Designing a minibinder against nucleoside 2-deoxyribosyltransferase

The target is nucleoside 2-deoxyribosyltransferase: MLRMFVTAPFLNEETKDQINYLCSLVKKAGFIDYCFSRDEKEFADSQEMMSRAKEEIEKSDCLLIDMTDKPTGRALEAGMAYALGKKVVVIMKKGTQIKDTTRGVSTLVIEYNNIDEIVAPLSRLV

Starting binder: SEIEEAKAILEELLARATSRRERRFLRFLQDFLEDLEEEAEEEGDEEEPKVYLKVLKDLLDIIKKQ

Backbone model:
């Protein structure tokens, strides 16, 4: 069974539900999902946070990142996954523009109108 | 400045890169750094970009010393 490291923004009341739903779709697609929680209260500093992210990416087969809102911080985790030899899966709303360098580190790019649409193409990786 | 330092390290690493995989990674990091810089300017709230810039600089310093 493949493991998916799911990137997440810093947690708040709005993003918590969005992250949980995304992880449910990844699970529905047939992955063991790991939802990386970014809560500054749980980490002593940024170095500890990134060390923990690296450890969990090393345990994973793939990393998932939604590029719709141009995430800056999470993109570093995608780069780390690439450097560690892991598959990088980009999801984004149709019409989102991403740079050639983002495509260059990605294994699969999924465009959606409704996020539920990611399940089918994700299932093909399993 | 820290941003200029990071840009210089990335240029140096890219000039020495010997594999396509390494070049793709470094070019991705160059774009990442540019995005951090742009986000900090547009939002005025620099808290999140500052965290990732600090991590990026620490990572690049480690890579450079290898």
């Amino acid at each position: 069974m493949l493991r998916m490291f799911v990137t997440a923004p810093f947690l708040n009341e709005e993003t918590k539900d969005q992250i949980n739903y995304l992880c449910s779709l990844v699970k529905k697609a047939g992955f063991i999902d790991y939802c990386f929680s970014r809560d500054e209260k749980e980490f002593a500093d940024s170095q500890e946070m990134m060390s923990r992210a690296k450890e969990e990416i090393e345990k994973s087969d793939c990393l998932l990142i939604d590029m719709t809102d141009k995430p800056t911080g999470r993109a570093l985790e995608a780069g780390m996954a690439y450097a560690l030899g892991k598959k990088v899966v980009v999801i984004m709303k149709k019409g989102t523009q991403i740079k050639d360098t983002t495509r260059g580190v990605s294994t699969l790019v999924i465009e959606y109108n409704n996020i539920d649409e990611i399940v089918a193409p994700l299932s093909r990786l399993v | 400045s820290e941003i200029e330092e990071a840009k210089a390290i990335l240029e140096e690493l890219l000039a020495r890169a010997t594999s396509r995989r390494e070049r793709r990674f470094l070019r991705f990091l160059q774009d990442f750094l540019e995005d951090l810089e742009e986000e900090a300017e547009e939002e005025g709230d620099e808290e999140e970009p500052k965290v990732y810039l600090k991590v990026l600089k620490d990572l690049l310093d480690i890579i450079k010393k290898q």

Every structure and outcome here is computed, and none is measured in an experiment.

1. The binder's D31, on helix 2, lies against target K99 and hydrogen-bonds to target T101. What does D31L do?

Prediction: It strongly destabilizes the complex, and the binder can no longer be placed reliably. Leucine is similar in size but has neither charge nor hydrogen-bonding ability, which suggests that this site needs a polar group.

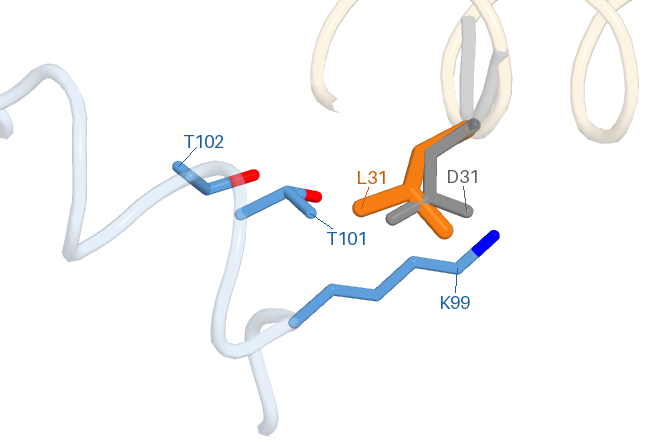
D31L overlaid on the earlier pose, with the old side chain in gray, the new one in orange, and target K99, T101 and T102 in blue. In every panel, a dashed line is a polar contact in that particular model; the discussion ignores those that don't recur across predictions.

2. The binder's E37, also on helix 2, has no lasting contact with the target. What happens when E37R reverses its charge?

Prediction: The substitution is neutral and is not kept. Arginine also stays clear of the target, which probably explains why either charge is tolerated.

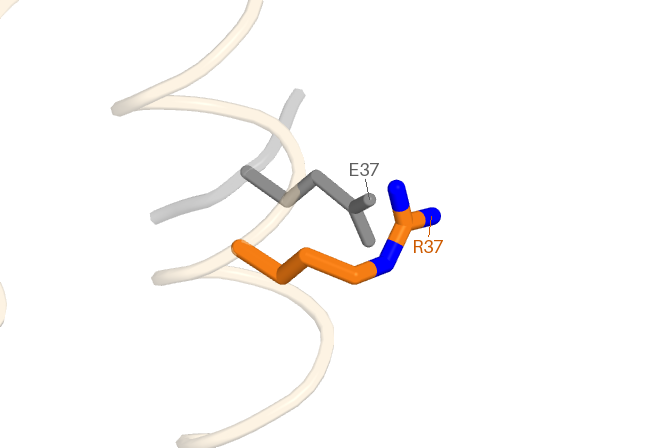
E37R, with no target residue near enough to draw.

3. Binder F25 touches target G79, Y82 and A83, while binder F28 covers target A75, G79, T101, T102 and V105. On helix 3, binder Y52 meets target F10 and G73, and binder E48 has no regular partner. How does F25V+F28P+E48Q+Y52K fare?

Prediction: The calculation strongly disfavors it and gives no dependable pose. Removing the aromatic rings probably costs much of the packing, and proline may distort helix 2, but the individual effects cannot be separated.

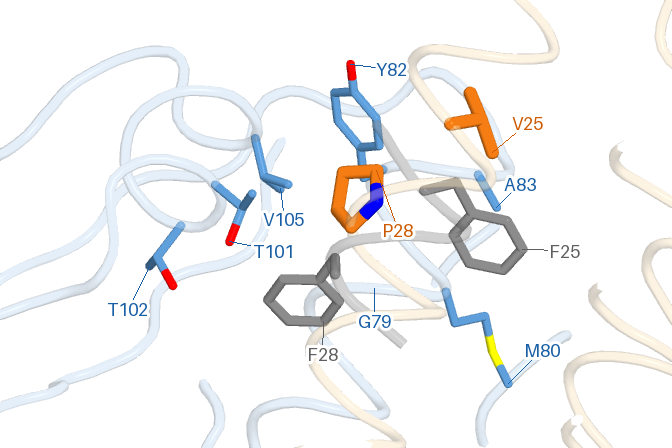
F28P and F25V with target G79, M80, Y82, A83, T101, T102 and V105.

4. Binder R24, on helix 2, rests against target Y82, and binder D58, on helix 3, grazes target Q47. What follows from R24F+D58K?

Prediction: The pair is deleterious. The new phenylalanine reaches target Y82, T101, G104 and V105, and the lysine meets target S46. These broader contacts do not explain the result: touching more of the target need not improve a design.

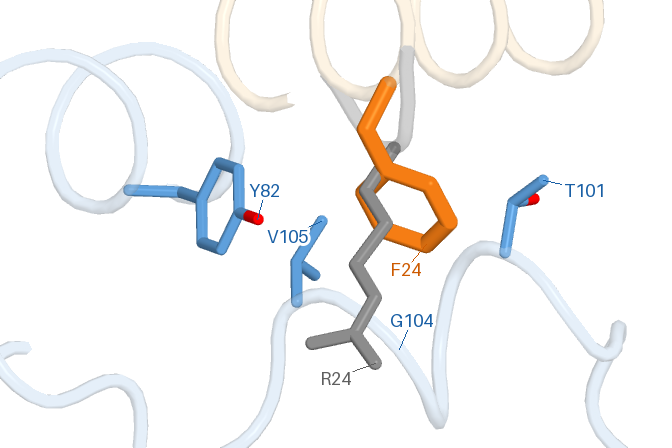
R24F beside target Y82, T101, G104 and V105.

5. Binder R21, on helix 2, leans on target Y82 and hydrogen-bonds to its backbone. What if R21L+F28Y+D31Q changes it along with the ring over target A75 and G79 and the aspartate bonded to target T101?

Prediction: This design destabilizes the complex. Tyrosine keeps the ring's contacts and adds a hydrogen bond to the backbone of target A75. Leucine and glutamine stay beside their partners but lose the hydrogen bonds, which may outweigh that addition.

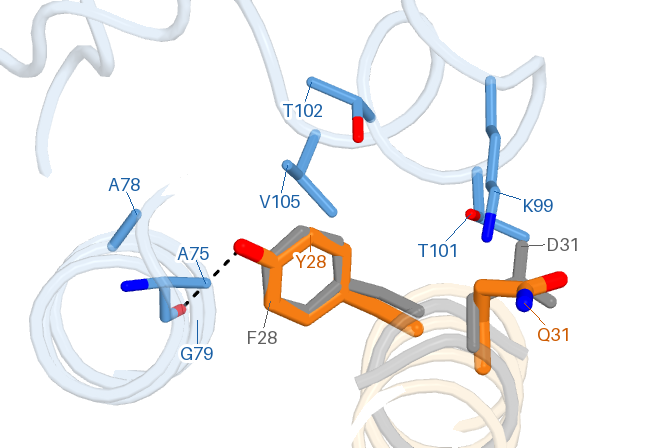
F28Y and D31Q with target A75, A78, G79, K99, T101, T102 and V105.

6. One turn beyond D31, binder D35 forms a salt bridge with target K99. What is the effect of D31N+D35N+E48S+D58L, which turns both aspartates into amides and replaces two acids that have little contact with the target?

Prediction: The calculation disfavors the combination, and the binder's placement becomes uncertain. Asparagine keeps roughly the shape of aspartate, so lost negative charge near target K99 is a plausible cause, though the helix 3 substitutions may contribute.

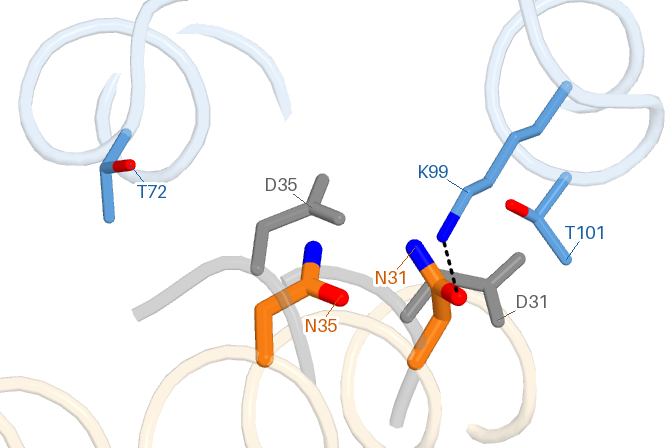
D31N and D35N near target T72, K99 and T101.

7. What about R21Y+F28M+D58T, which replaces the arginine bonded to target Y82, the ring over target G79 and the aspartate skimming target Q47?

Prediction: It is strongly deleterious, with no trustworthy pose to inspect. Flexible methionine may be a poor stand-in for a flat ring, and tyrosine may not reproduce arginine's backbone bond. The starting sequence remains the working design.

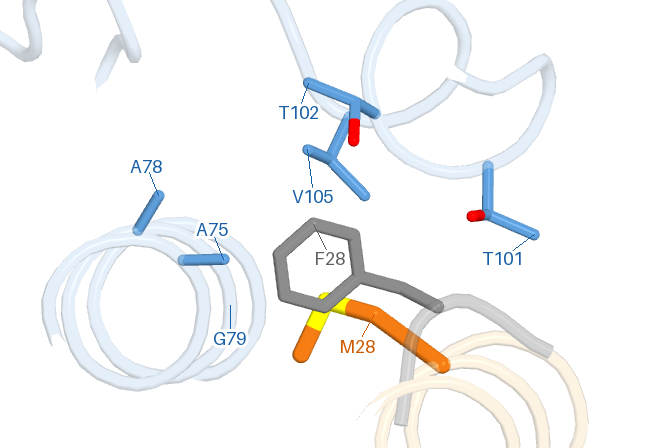
F28M among target A75, A78, G79, T101, T102 and V105.

8. Neither Q30 on binder helix 2 nor E48 on helix 3 touches the target consistently. What does Q30L+E48Q do?

Prediction: It stabilizes the complex and becomes the working design. Neither new residue engages the target, but binder R21 gains a hydrogen bond to the backbone of target A83, which binder I63 now touches too. The effect may be indirect, through leucine's preference for helices or the removal of a charge from an acidic stretch.

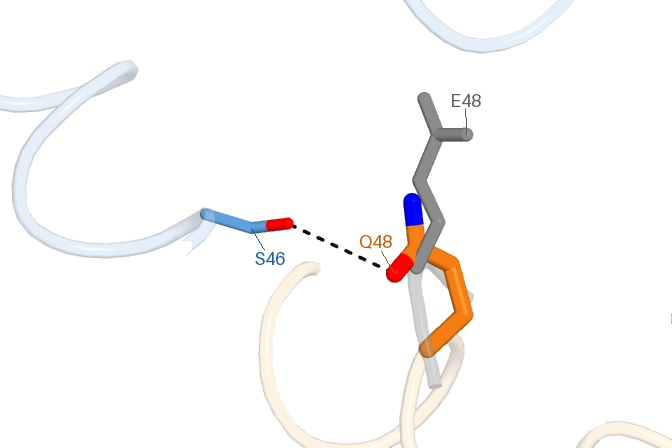
E48Q near target S46, with the earlier binder overlaid on the new pose.

9. Along binder helix 3, V55 meets target M50 and L76, binder L59 meets target M80, and binder I63 meets target A83, while binder K50 has no steady partner. How does K50R+V55T+L59A+I63M compare?

Prediction: The calculation favors it, and all four substitutions carry forward. Threonine and alanine keep their predecessors' partners, and arginine remains free. Methionine reaches target Y82 as well as A83, and binder I62 gains contact with target M80. Less bulk at position 59 may let the helix settle better, although no design isolates that change.

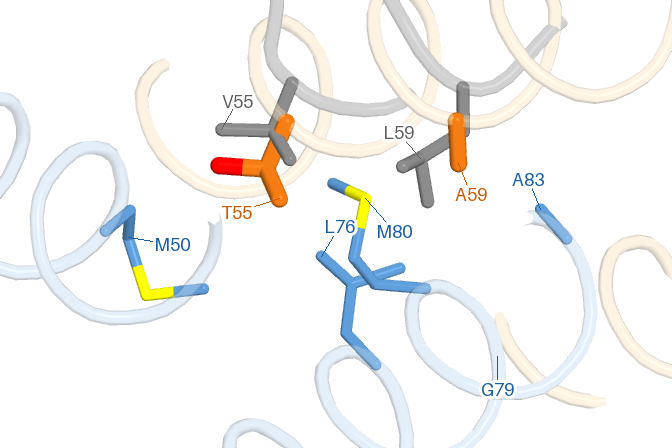
V55T and L59A facing target M50, L76, G79, M80 and A83.

10. Binder P49 sits early in helix 3, without a persistent target contact. What comes of P49V?

Prediction: The substitution is beneficial and joins the working design. Valine makes no regular contact either, but its neighbor Q48 now hydrogen-bonds to target S46. Removing proline's backbone constraint may let this end of the helix adjust.

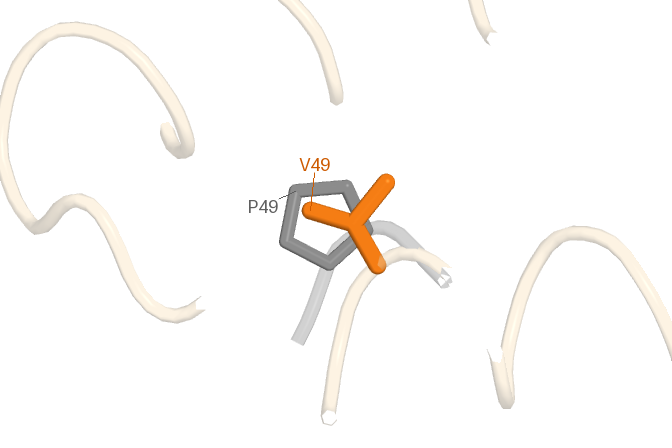
P49V, with no target residue within drawing range.

11. Binder D31 still touches target K99 and hydrogen-bonds to target T101. How does the complex respond to D31Y?

Prediction: It is strongly destabilized. Tyrosine touches target T101 without the hydrogen bond and loses target K99. The binder shifts, and its R21 gives up the backbone bonds to target Y82 and A83 and approaches the positive charge of target K54. As with D31L, the likely lesson is that a small acid suits this site.

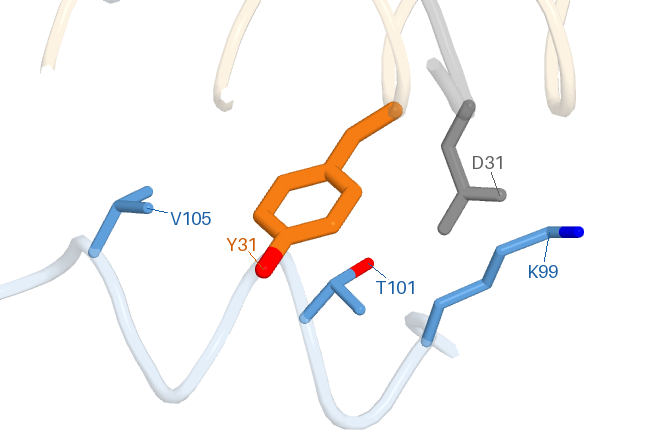
D31Y beside target K99, T101 and V105.

12. In the working design, R24 lies against target G104. What does R24D change?

Prediction: The effect is neutral, and arginine stays. Aspartate only brushes target Y82, G104 and V105, so the arginine's contact appears to contribute little.

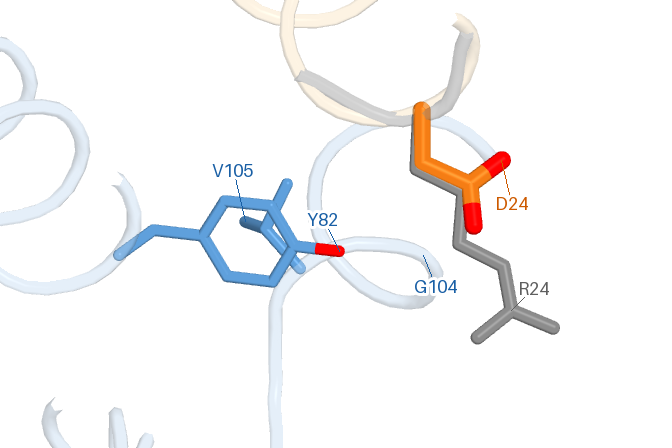
R24D with target Y82, G104 and V105.

13. Binder R21 and F25 both engage target Y82 and A83, binder Q48 bonds to target S46, and binder D58 just reaches target M80. Where does R21E+F25P+Q48M+D58N lead?

Prediction: The calculation strongly disfavors it. In a shifted pose, glutamate hydrogen-bonds to target Y82, but arginine's backbone bonds are gone. Proline still touches target Y82 and A83, methionine lies against target S46 and M49, and asparagine is disengaged. Glutamate cannot donate to backbone carbonyls and proline may bend helix 2, so either could be responsible.

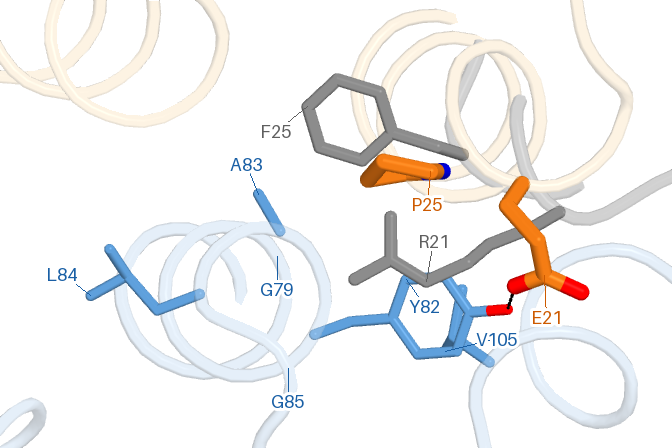
F25P and R21E with target G79, Y82, A83, L84, G85 and V105.

14. Binder V51 touches target S46, Q47 and M50, binder Y52 covers target G73 and L76, and binder K54 grazes target Q47. What if D31T+V51F+Y52G+K54L changes these along with the aspartate beside target K99 and T101?

Prediction: The design is strongly deleterious. The binder moves, and threonine touches target D100 and T101 without a hydrogen bond. Phenylalanine and leucine find no lasting partner, and glycine scarcely reaches target T72. Weakened contacts on both helices probably account for the result.

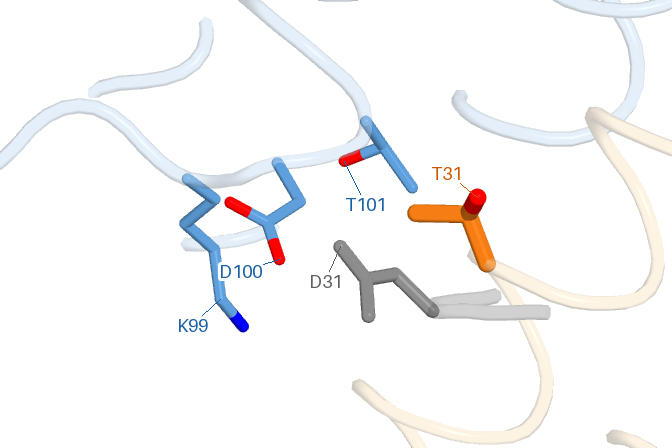
D31T near target K99, D100 and T101.

15. Binder A59 sits against target M80, binder M63 against target Y82 and A83, and binder K54 at the edge of target Q47. What does K54Y+A59F+M63I do?

Prediction: It destabilizes the complex by a large margin. Phenylalanine meets target G79 and M80, while tyrosine only skims target Q47 and isoleucine hardly reaches target A83. Binder I62 loses target M80, and binder Q48 loses its bond to target S46. A ring at position 59 may wedge helix 3 away, which would fit design 9.

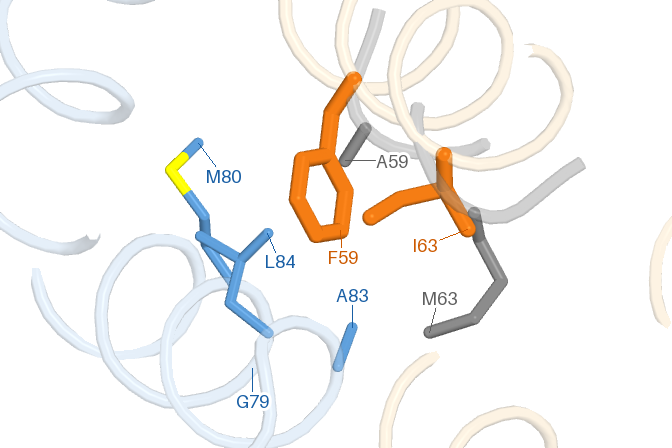
A59F and M63I with target G79, M80, A83 and L84, the earlier binder overlaid on the new pose.

16. On helix 2, R24 touches target G104, binder F25 and F28 cover the surface around target Y82 and G79, and binder D35 pairs with target K99. How does R24E+F25M+F28S+D35K turn out?

Prediction: It is strongly disfavored, and no reliable pose emerges. Since an acid is tolerated at position 24 in design 12, the likelier causes are the missing rings and a lysine placed opposite target K99.

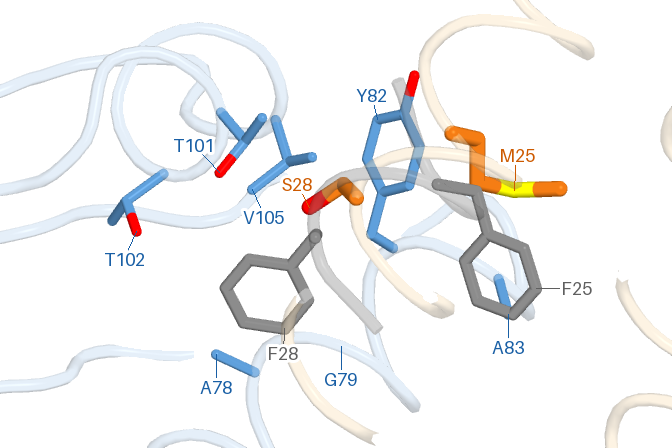
F28S and F25M with target A78, G79, Y82, A83, T101, T102 and V105.

17. On helix 2, binder E22 has no regular partner and L29 lightly touches target L76, while binder V51 contacts target S46, Q47 and M50. What results from E22K+L29M+V51A?

Prediction: The combination is beneficial and is kept. Methionine settles against target L76 and G79, alanine retains target S46 and Q47, and lysine stays free. Binder F28 gains target A78, and binder E47 bonds to the backbone of target S46, despite nearing the like charge of target D45. Binder Q48, I62 and M63 lose their links to target S46, M80 and Y82, respectively. Longer reach at position 29 and less bulk at 51 may together improve the fit.

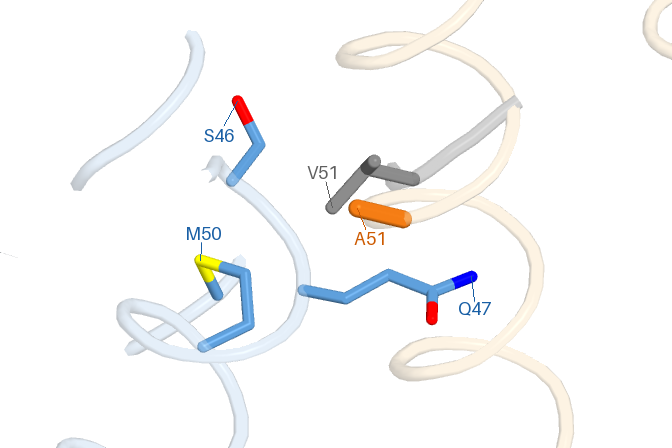
V51A beside target S46, Q47 and M50.

Design 17 is the best overall, with a confidently modelled interface and a large predicted improvement over the start. It carries E22K+L29M+Q30L+E48Q+P49V+K50R+V51A+T55 in place of V55, along with L59A+I63M.

Final binder: SEIEEAKAILEELLARATSRRKRRFLRFMLDFLEDLEEEAEEEGDEEQVRAYLKTLKDALDIMKKQ

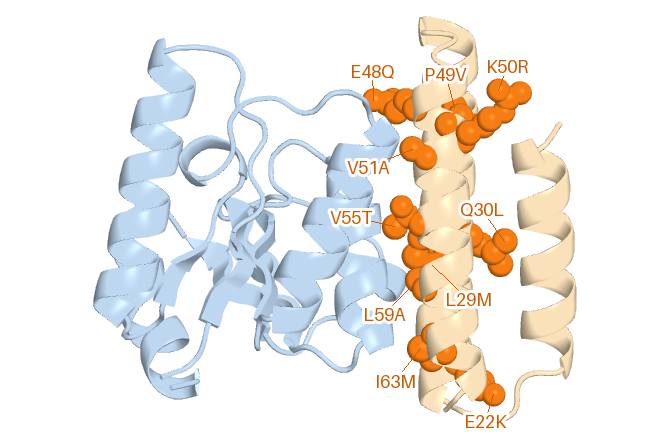
The whole final complex, with the target in pale blue, the binder in pale orange and the side chains that differ from the start as orange spheres.

What does this target want from a binder? The predictions favor a hydrophobic face on helix 2. Aromatic F25, F28 and F32, supported by M29, cover the target helix from T72 to A83, and binder F28 also reaches target T101, T102 and V105. Polar anchors flank that face: binder R21 bonds to the backbone of target Y82 and A83, binder D31 bonds to target T101, and binder D35 pairs with target K99. The case for a small acid at position 31 is the clearest, because it rests on single substitutions, whereas the other preferences are inferred from contacts and combined changes.

On helix 3, the calculation favors designs with small side chains at positions 51, 55 and 59, facing target S46, Q47, M50, L76 and M80. Larger residues fit alongside them, with binder Y52 near target G73 and binder I62 and M63 near target A83, while binder E47 supplies hydrogen bonding to target S46. Positions without direct contact can matter too, as valine is preferred to proline at binder position 49, although positions 24 and 37 tolerate charge reversal. The predictions argue against stripping the aromatic rings, putting proline in helix 2, removing the acids near target K99, and crowding binder positions 51 and 59.